# Fitting a minibinder to a DUF2383 domain-containing protein

A helical surface rich in methionine poses a problem of fit: its flexible, greasy side chains invite burial, but the polar groups among them need partners or access to water. This site, on a DUF2383 domain-containing protein from Eubacteriales, mixed the two. All structures and binding outcomes here were computed, and none was measured at the bench.

Target sequence: MMYNDEEMLNFVYQNTEMGLEGISHLVERLEPEAHGFNGALHAQQKEYHSLLHACEDMLDERNVQIQPVSAMAKASSHVMASAKTMVDRSPEKMAEMMAQGNAMGIIKATQHLKAYDGQDERVRDIANKLLETEKANFNEMLKFL

Starting binder, 82 residues: NKLREFVDEIMERFEDIVNSDDAEEALEELEDEVEDLIDDDDLDPPGAKLLRNFVDIFEKMIKDDDDDDFDFWFDFFDFFFD

Co-folded model of the target and the binder:
């Protein structure tokens, strides 16, 4: 399957927004720590915010309306419910959850980049930035396992 | 930390597999290698579960026909139940 510029931007937006949703709920459940995990998680949250804004700006330039997807609204409700029932709030458990999410992001971004045939270099650059961000964050979470 | 090293190695294999022409067969080989790795190093139950979860996630991503990207999001958030 081949992905054009708009399809790639939509993927980066959706992946980043869902990742940010998950991270934000974990951030709300952080306990005081001396390990550095809280800082690492806040840093990831900030990075995802930046990627999301960049995607929004590029979509706006193209007059492409970001369609809210009912699956994303359902996923957001599911994340909130799961986070509220979370019993193990240790940095180790959160790092496991984040590392698994980062790995999924790495694989999806790799698949999309392989199938991407769009012509806008800025779109390719932001997709590569997502991939590099997921890889860096994956490696950071491993430190807390 | 052996677990950290194993996760790094497995992730590099996932990236290679996703770029290959025969990803499903390569994934089955990786599954067998992960079970051998768990047995050979006598990983404790939490470590073994983590490695198996990584392989399970990747298997679902590879075997999905790409009919609906929304399944990716639900699979991602299922981790909150485990």
């Amino acid at each position: 399957m081949m992905y054009n510029d708009e399809e790639m931007l939509n993927f980066v937006y959706q992946n980043t927004e869902m990742g940010l949703e998950g991270i934000s709920h974990l951030v709300e459940r952080l306990e005081p720590e001396a390990h550095g995990f809280n800082g690492a998680l806040h840093a990831q949250q900030k990075e995802y915010h930046s990627l999301l804004h960049a995607c929004e700006d590029m979509l706006d330039e193209r007059n492409v309306q970001i369609q809210p997807v009912s699956a994303m609204a359902k996923a957001s409700s599911h994340v909130m419910a799961s986070a509220k029932t979370m019993v193990d709030r240790s940095p180790e458990k959160m790092a496991e959850m984040m590392a698994q999410g980062n790995a999924m992001g790495i694989i999806k971004a790799t698949q999309h980049l392989k199938a991407y045939d769009g012509q806008d270099e800025r779109v390719r650059d932001i997709a590569n930035k997502l991939l590099e961000t997921e890889k860096a964050n994956f490696n950071e979470m491993l430190k807390f396992l | 930390n052996k677990l950290r090293e194993f996760v790094d190695e497995i992730m590099e294999r996932f990236e290679d597999i996703v770029n290959s022409d025969d990803a499903e067969e390569a994934l089955e080989e990786l599954e067998d290698e992960v079970e051998d790795l768990i047995d050979d190093d006598d990983l404790d139950p939490p470590g073994a579960k983590l490695l198996r979860n990584f392989v399970d996630i990747f298997e679902k991503m590879i075997k999905d026909d790409d009919d609906d990207d929304f399944d990716f999001w639900f699979d991602f958030f299922d981790f909150f139940f485990d």

The binder met the target through helices 1, 3 and 4. Each candidate was built on, and compared with, the best design so far, called the incumbent.

## 1. F81L

F81L was predicted to be neutral, and the starting design remained the incumbent. The binder's loop residue F81 only grazed target S82, and leucine brushed S82 and T85. With so little buried, the ring probably had little to lose.

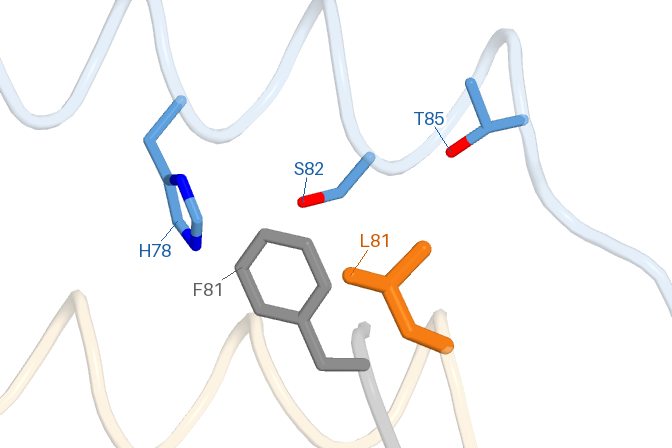
F81L near target H78, S82 and T85, with the old side chain gray, the new one orange and target residues blue. Throughout, dashed lines are the polar contacts of just the one model drawn; only those that persist from model to model count as bonds in the text.

## 2. L50I/F79A/F80N

L50I/F79A/F80N ranked higher and became the incumbent. In binder helix 4, N80 still lay against target M97 and added a hydrogen bond to Q100, which phenylalanine could not make. A79 gave up faint contacts with those residues, while I50 in helix 3 rested on target E96 as leucine had. Binder N53 also gained a hydrogen bond to E96. Better polar pairing may have helped, but no replacement was tested alone.

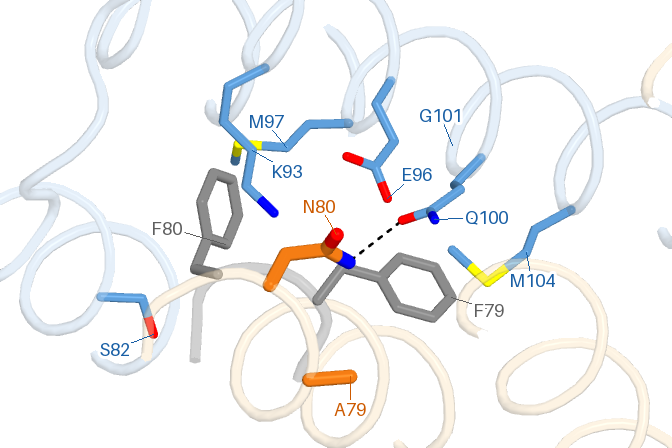
F80N and F79A with target residues including E96, M97 and Q100.

## 3. V18A/I57L/F70W

V18A/I57L/F70W outperformed the incumbent in silico and replaced it. The larger ring of binder W70 kept target Q14 and M18, left A71, and reached N15 and V69. Binder A18 still touched target I107, and L57 still met Q100 and M104. The indole's broader surface was a plausible contributor, though the gain belonged to the set.

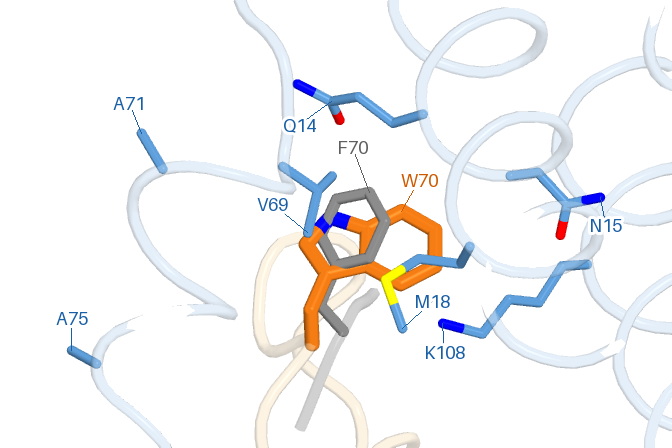
F70W with target residues including Q14, N15, M18 and V69.

## 4. F14L

F14L was computed to be unfavorable and was dropped. Both side chains, in binder helix 1, lay against target I107, and binder R4 even gained hydrogen bonds, so the contacts did not explain the decline. Leucine may have filled the space less completely than the ring.

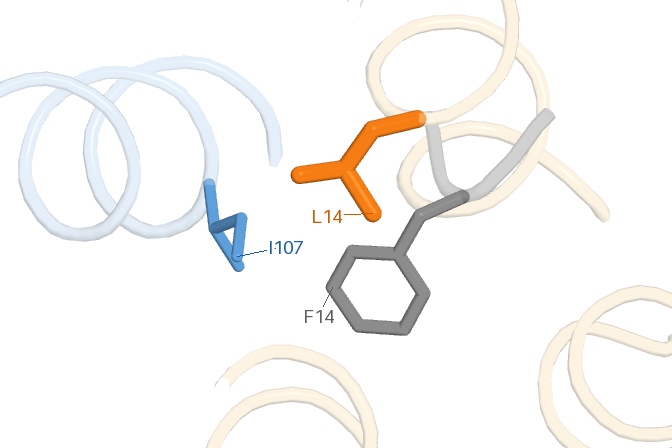
F14L beside target I107.

## 5. R4K

R4K left the modelled interaction essentially unchanged, and arginine stayed. Near the start of binder helix 1, R4 lay along target L142 and K143, whereas lysine met only L142. Another long, positive side chain apparently sufficed.

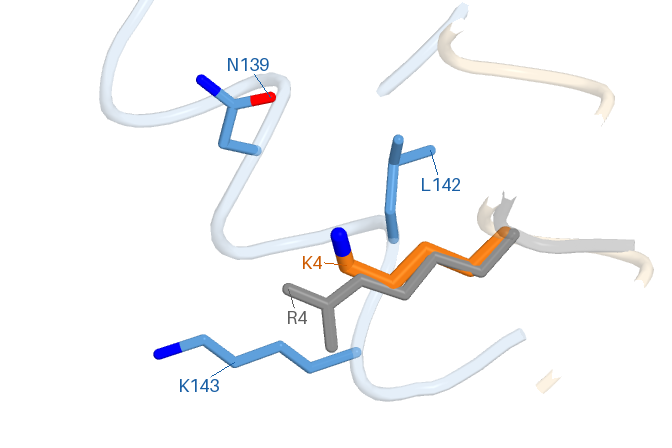
R4K near target N139, L142 and K143.

## 6. L3A/R4Y/F14L

L3A/R4Y/F14L ranked far lower and was discarded. Binder A3 lost a faint touch on target L145, Y4 kept L142 but not K143, and L14 only skimmed I107. F14L had already been unfavorable alone; the steeper fall suggested an added cost from the other replacements, without showing which.

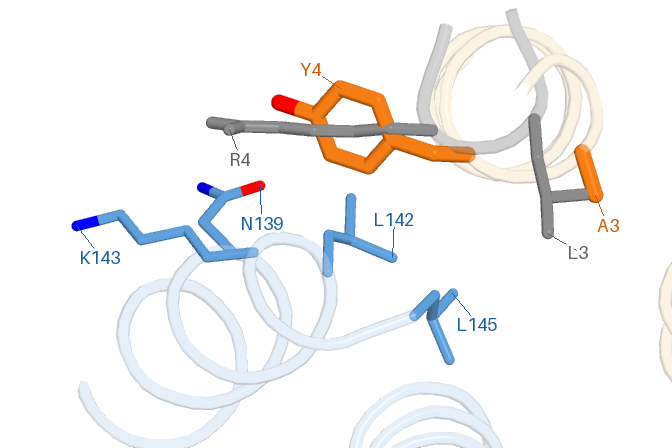
R4Y and L3A near target N139, L142, K143 and L145.

## 7. R4E

R4E was predicted to be strongly deleterious and was not kept. Glutamate made only glancing contact with target N139, L142 and K143. The binder shifted, and its M11 lost target A103, I107 and F138. Since lysine had been tolerated, the shorter reach or reversed charge was the likely cause: an acid would suit the exposed backbone carbonyls at the end of a target helix poorly.

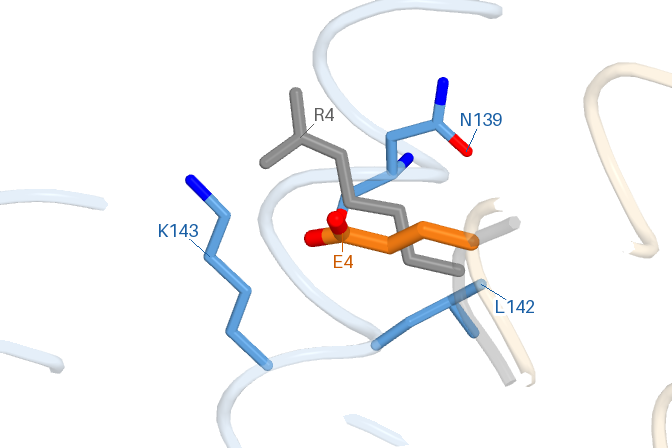
R4E near target N139, L142 and K143, with the old binder overlaid on the new pose.

## 8. A18L/N19G/F76Y

With A18L/N19G/F76Y the modelled interaction became much weaker, so the incumbent stood. Binder L18 met target T110 and K114 instead of I107, and G19 only brushed K114. In helix 4, Y76 hydrogen-bonded to target Q100 but lost M104. The pose moved, pulling binder M11 off target A103 and I107. Glycine may have loosened helix 1, although blame could not be assigned.

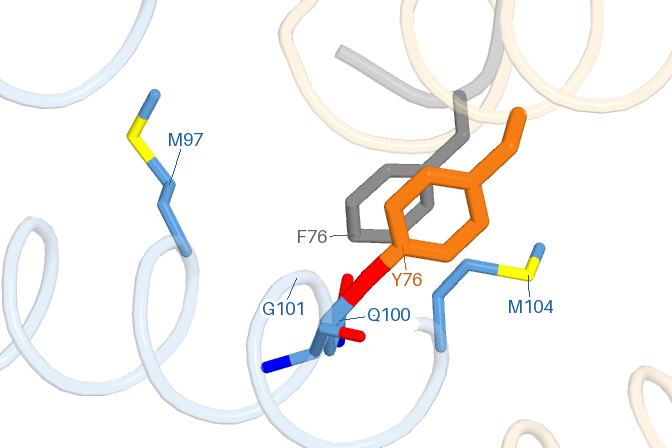
F76Y with target M97, Q100, G101 and M104.

## 9. D8W/L57Q/F74L

D8W/L57Q/F74L ranked level with the incumbent and was not adopted. Binder W8 settled on target L142, which aspartate had only grazed, while Q57 lost M104 and scarcely reached Q100. Binder L74 kept target A73 and added S77. Gains and losses may have cancelled.

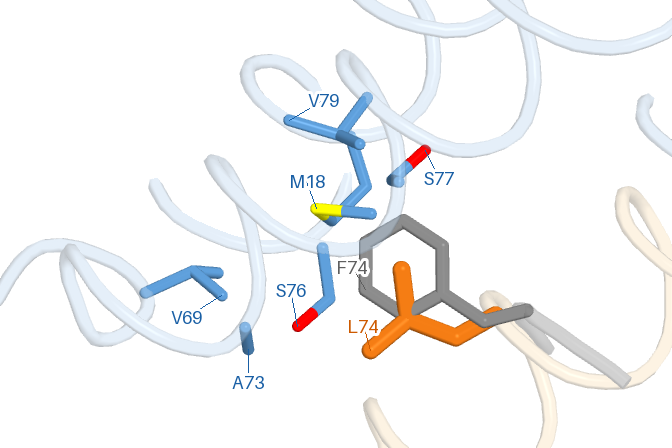
F74L with target residues including A73, S76 and S77.

## 10. F77M

F77M was predicted to be beneficial and gave a new incumbent. In binder helix 4, phenylalanine had rested on target G22; methionine kept that contact and reached L26 and M97. Its flexible, unbranched chain probably followed this nonpolar surface better than a rigid ring. Elsewhere, binder N1 and V7 engaged target L145, and the backbone of binder N53 hydrogen-bonded to target Q100.

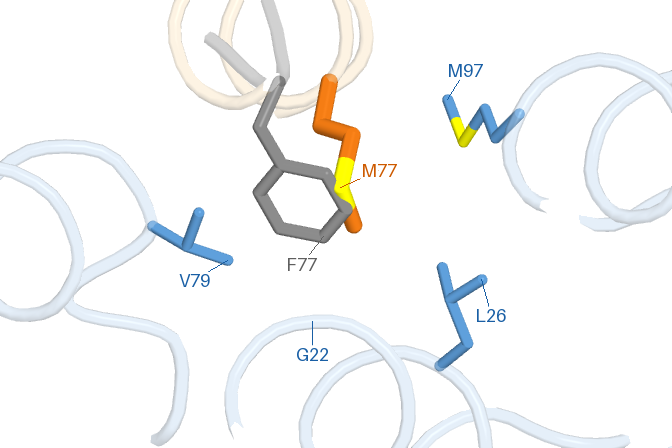
F77M among target G22, L26, V79 and M97.

## 11. F54M

F54M underperformed badly in silico and was rejected. From binder helix 3, F54 had packed against target A99, Q100 and F138. Methionine found no stable contact, and the binder moved, losing contacts with target L142 and L145. This spot seemed to need the ring's broad, rigid face rather than hydrophobicity alone.

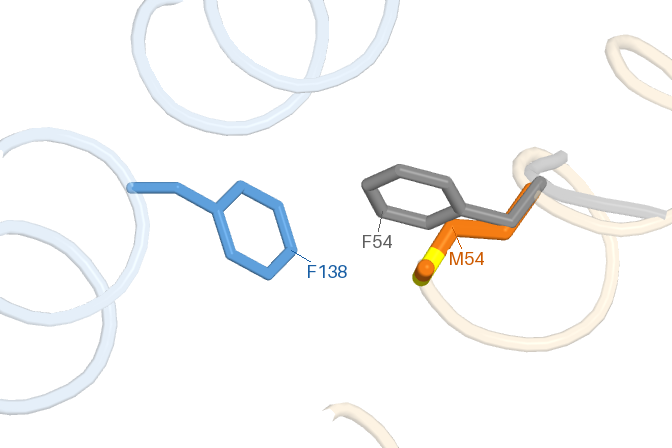
F54M near target F138, with the old binder overlaid on the new pose.

## 12. M11L/M61I/F74Q

M11L/M61I/F74Q was computed to be highly unfavorable and was set aside. Binder L11 kept target I106 and F138 but lost A103 and I107, and I61 kept M104 and I107 but lost K108. In this incumbent, binder F74 lay across target M18, E21, G22, A75 and H78; glutamine held none of them, and the pose shifted. Any of these losses could have mattered.

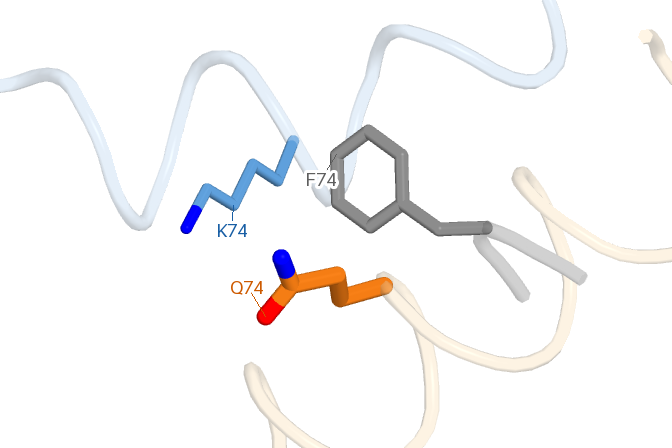
F74Q near target K74, with the old binder overlaid on the new pose.

## 13. D8L/D66E/F76V

The prediction for D8L/D66E/F76V was neutral, leaving the incumbent in place. Binder E66 preserved the salt bridge to target K108 and, being longer, also hydrogen-bonded to H112. Binder L8 met target L142 as aspartate had. V76 gave up the ring's packing on target E96, M97 and Q100, perhaps offsetting any gain.

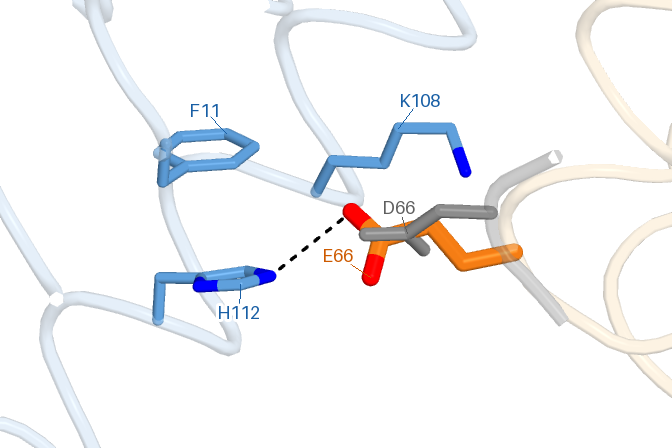
D66E with target F11, K108 and H112.

## 14. F74N

F74N ranked far below the incumbent and was dropped. Asparagine lost the ring's whole patch on the target, from M18 and G22 to A75 and H78. The pose shifted, and the salt bridge from binder D66 to target K108 broke. Leucine had been tolerated in an earlier combination and glutamine had appeared in a much weaker candidate, so the position probably needed nonpolar bulk.

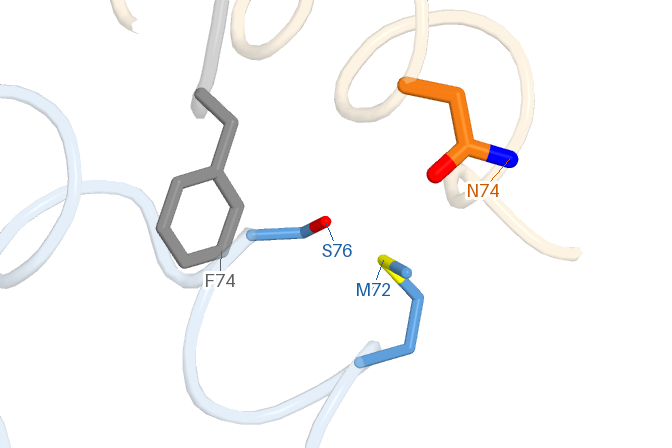
F74N near target M72 and S76, with the old binder overlaid on the new pose.

## 15. N19R/F54N/M61F

N19R/F54N/M61F was predicted to be severely deleterious and was discarded. The binder could not be placed reliably, so its new contacts were unknown. Previously, binder N19 had skimmed target T110, Q111 and K114, and M61 had covered M104, I107 and K108. Losing binder F54 was a reasonable suspect given F54M, but was not isolated here.

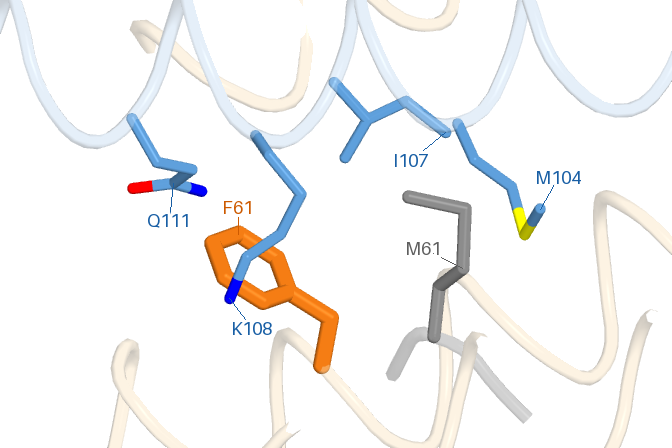
M61F with target M104, I107, K108 and Q111.

## 16. D8W/A18H/D71Q

D8W/A18H/D71Q performed about as well as the incumbent in silico and was not carried forward. Binder W8 and H18 kept their predecessors' partners, target L142 and I107 respectively. Q71 traded a faint contact with target K74 for one with S76. The larger side chains appeared to fit without finding additional partners.

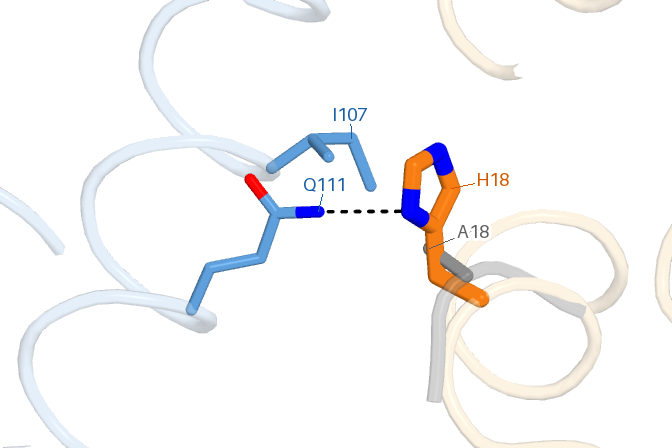
A18H beside target I107 and Q111.

## 17. E15F

E15F made the modelled interaction much weaker and was rejected. In binder helix 1, glutamate had lain against target I106 and I107. Phenylalanine kept I106 but exchanged I107 for T110 as the pose shifted. The ring may have been too bulky, and it removed an acid that had paired with target K135 in the starting design.

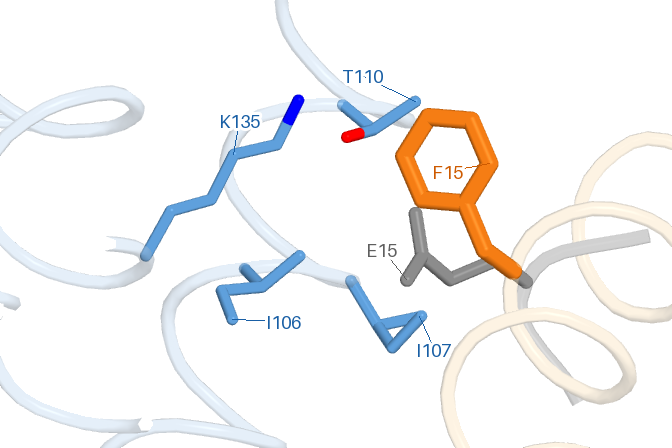
E15F among target I106, I107, T110 and K135.

## 18. M11L/D66Y/N80S

M11L/D66Y/N80S was computed to be strongly unfavorable and was not kept. Binder L11 again lost target I107, and Y66 gave up the salt bridge to K108. Binder N80 had packed against target M86, D88, K93 and M97, hydrogen-bonding to the backbone of V87 and D88; the shorter serine retained only M97. The pose also moved, and the individual costs could not be separated.

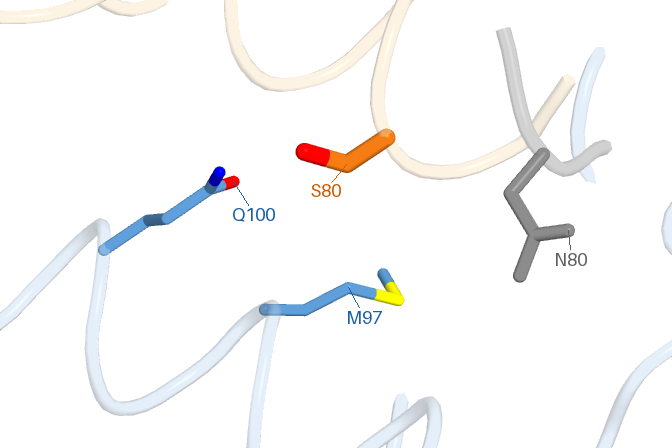
N80S near target M97 and Q100, with the old binder overlaid on the new pose.

## 19. E15R/I50V/D66L

E15R/I50V/D66L ranked far lower, and the incumbent remained. No trustworthy pose emerged from which to read contacts. E15R put a positive charge near target K135, D66L removed an acidic partner of target K108, and I50V shortened the side chain facing target E96. Poorer charge pairing was a plausible but untested explanation.

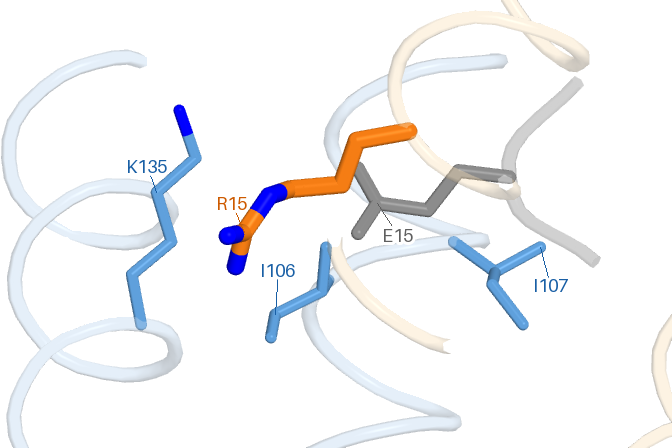
E15R with target I106, I107 and K135.

## The resulting design and the target's preferences

The best design came from candidate 10 and carried V18A/L50I/I57L/F70W/F77M/F79A/F80N. It ranked far higher than the start, with a confidently predicted interface.

Final sequence: NKLREFVDEIMERFEDIANSDDAEEALEELEDEVEDLIDDDDLDPPGAKILRNFVDLFEKMIKDDDDDDWDFWFDFMDANFD

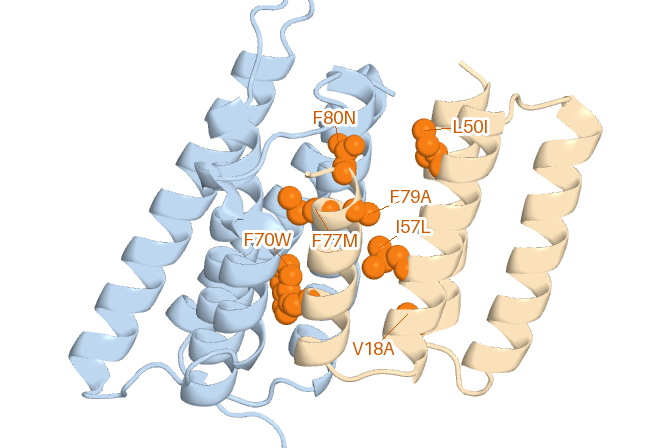
The final complex, with the target pale blue, the binder pale orange and side chains that differ from the start as orange spheres.

The predictions favored nonpolar side chains of particular shapes. Single replacements supported phenylalanine at binder position 14 against target I107, phenylalanine at 54 against A99, Q100 and F138, nonpolar bulk at 74 near M18 and H78, and flexible methionine at 77 reaching L26 and M97. Binder M11 and M61 also covered the target's hydrophobic stretch around I107, and W70 lay on M18, though these were only varied in combinations.

Among polar positions, the predictions favored arginine or lysine at binder position 4, by target L142 and K143, and glutamate at 15. Combined replacements also pointed to an acid at 66 facing target K108, and asparagine at 80 beside the target loop around V87 and D88. Binder position 8 appeared permissive.

The changes to avoid were an acid at binder position 4, leucine at 14, phenylalanine at 15, loss of the ring at 54, and a polar amide at 74. Extra hydrophobicity or new hydrogen bonds did not guarantee stronger predicted binding, and every candidate that displaced the binder ranked far lower.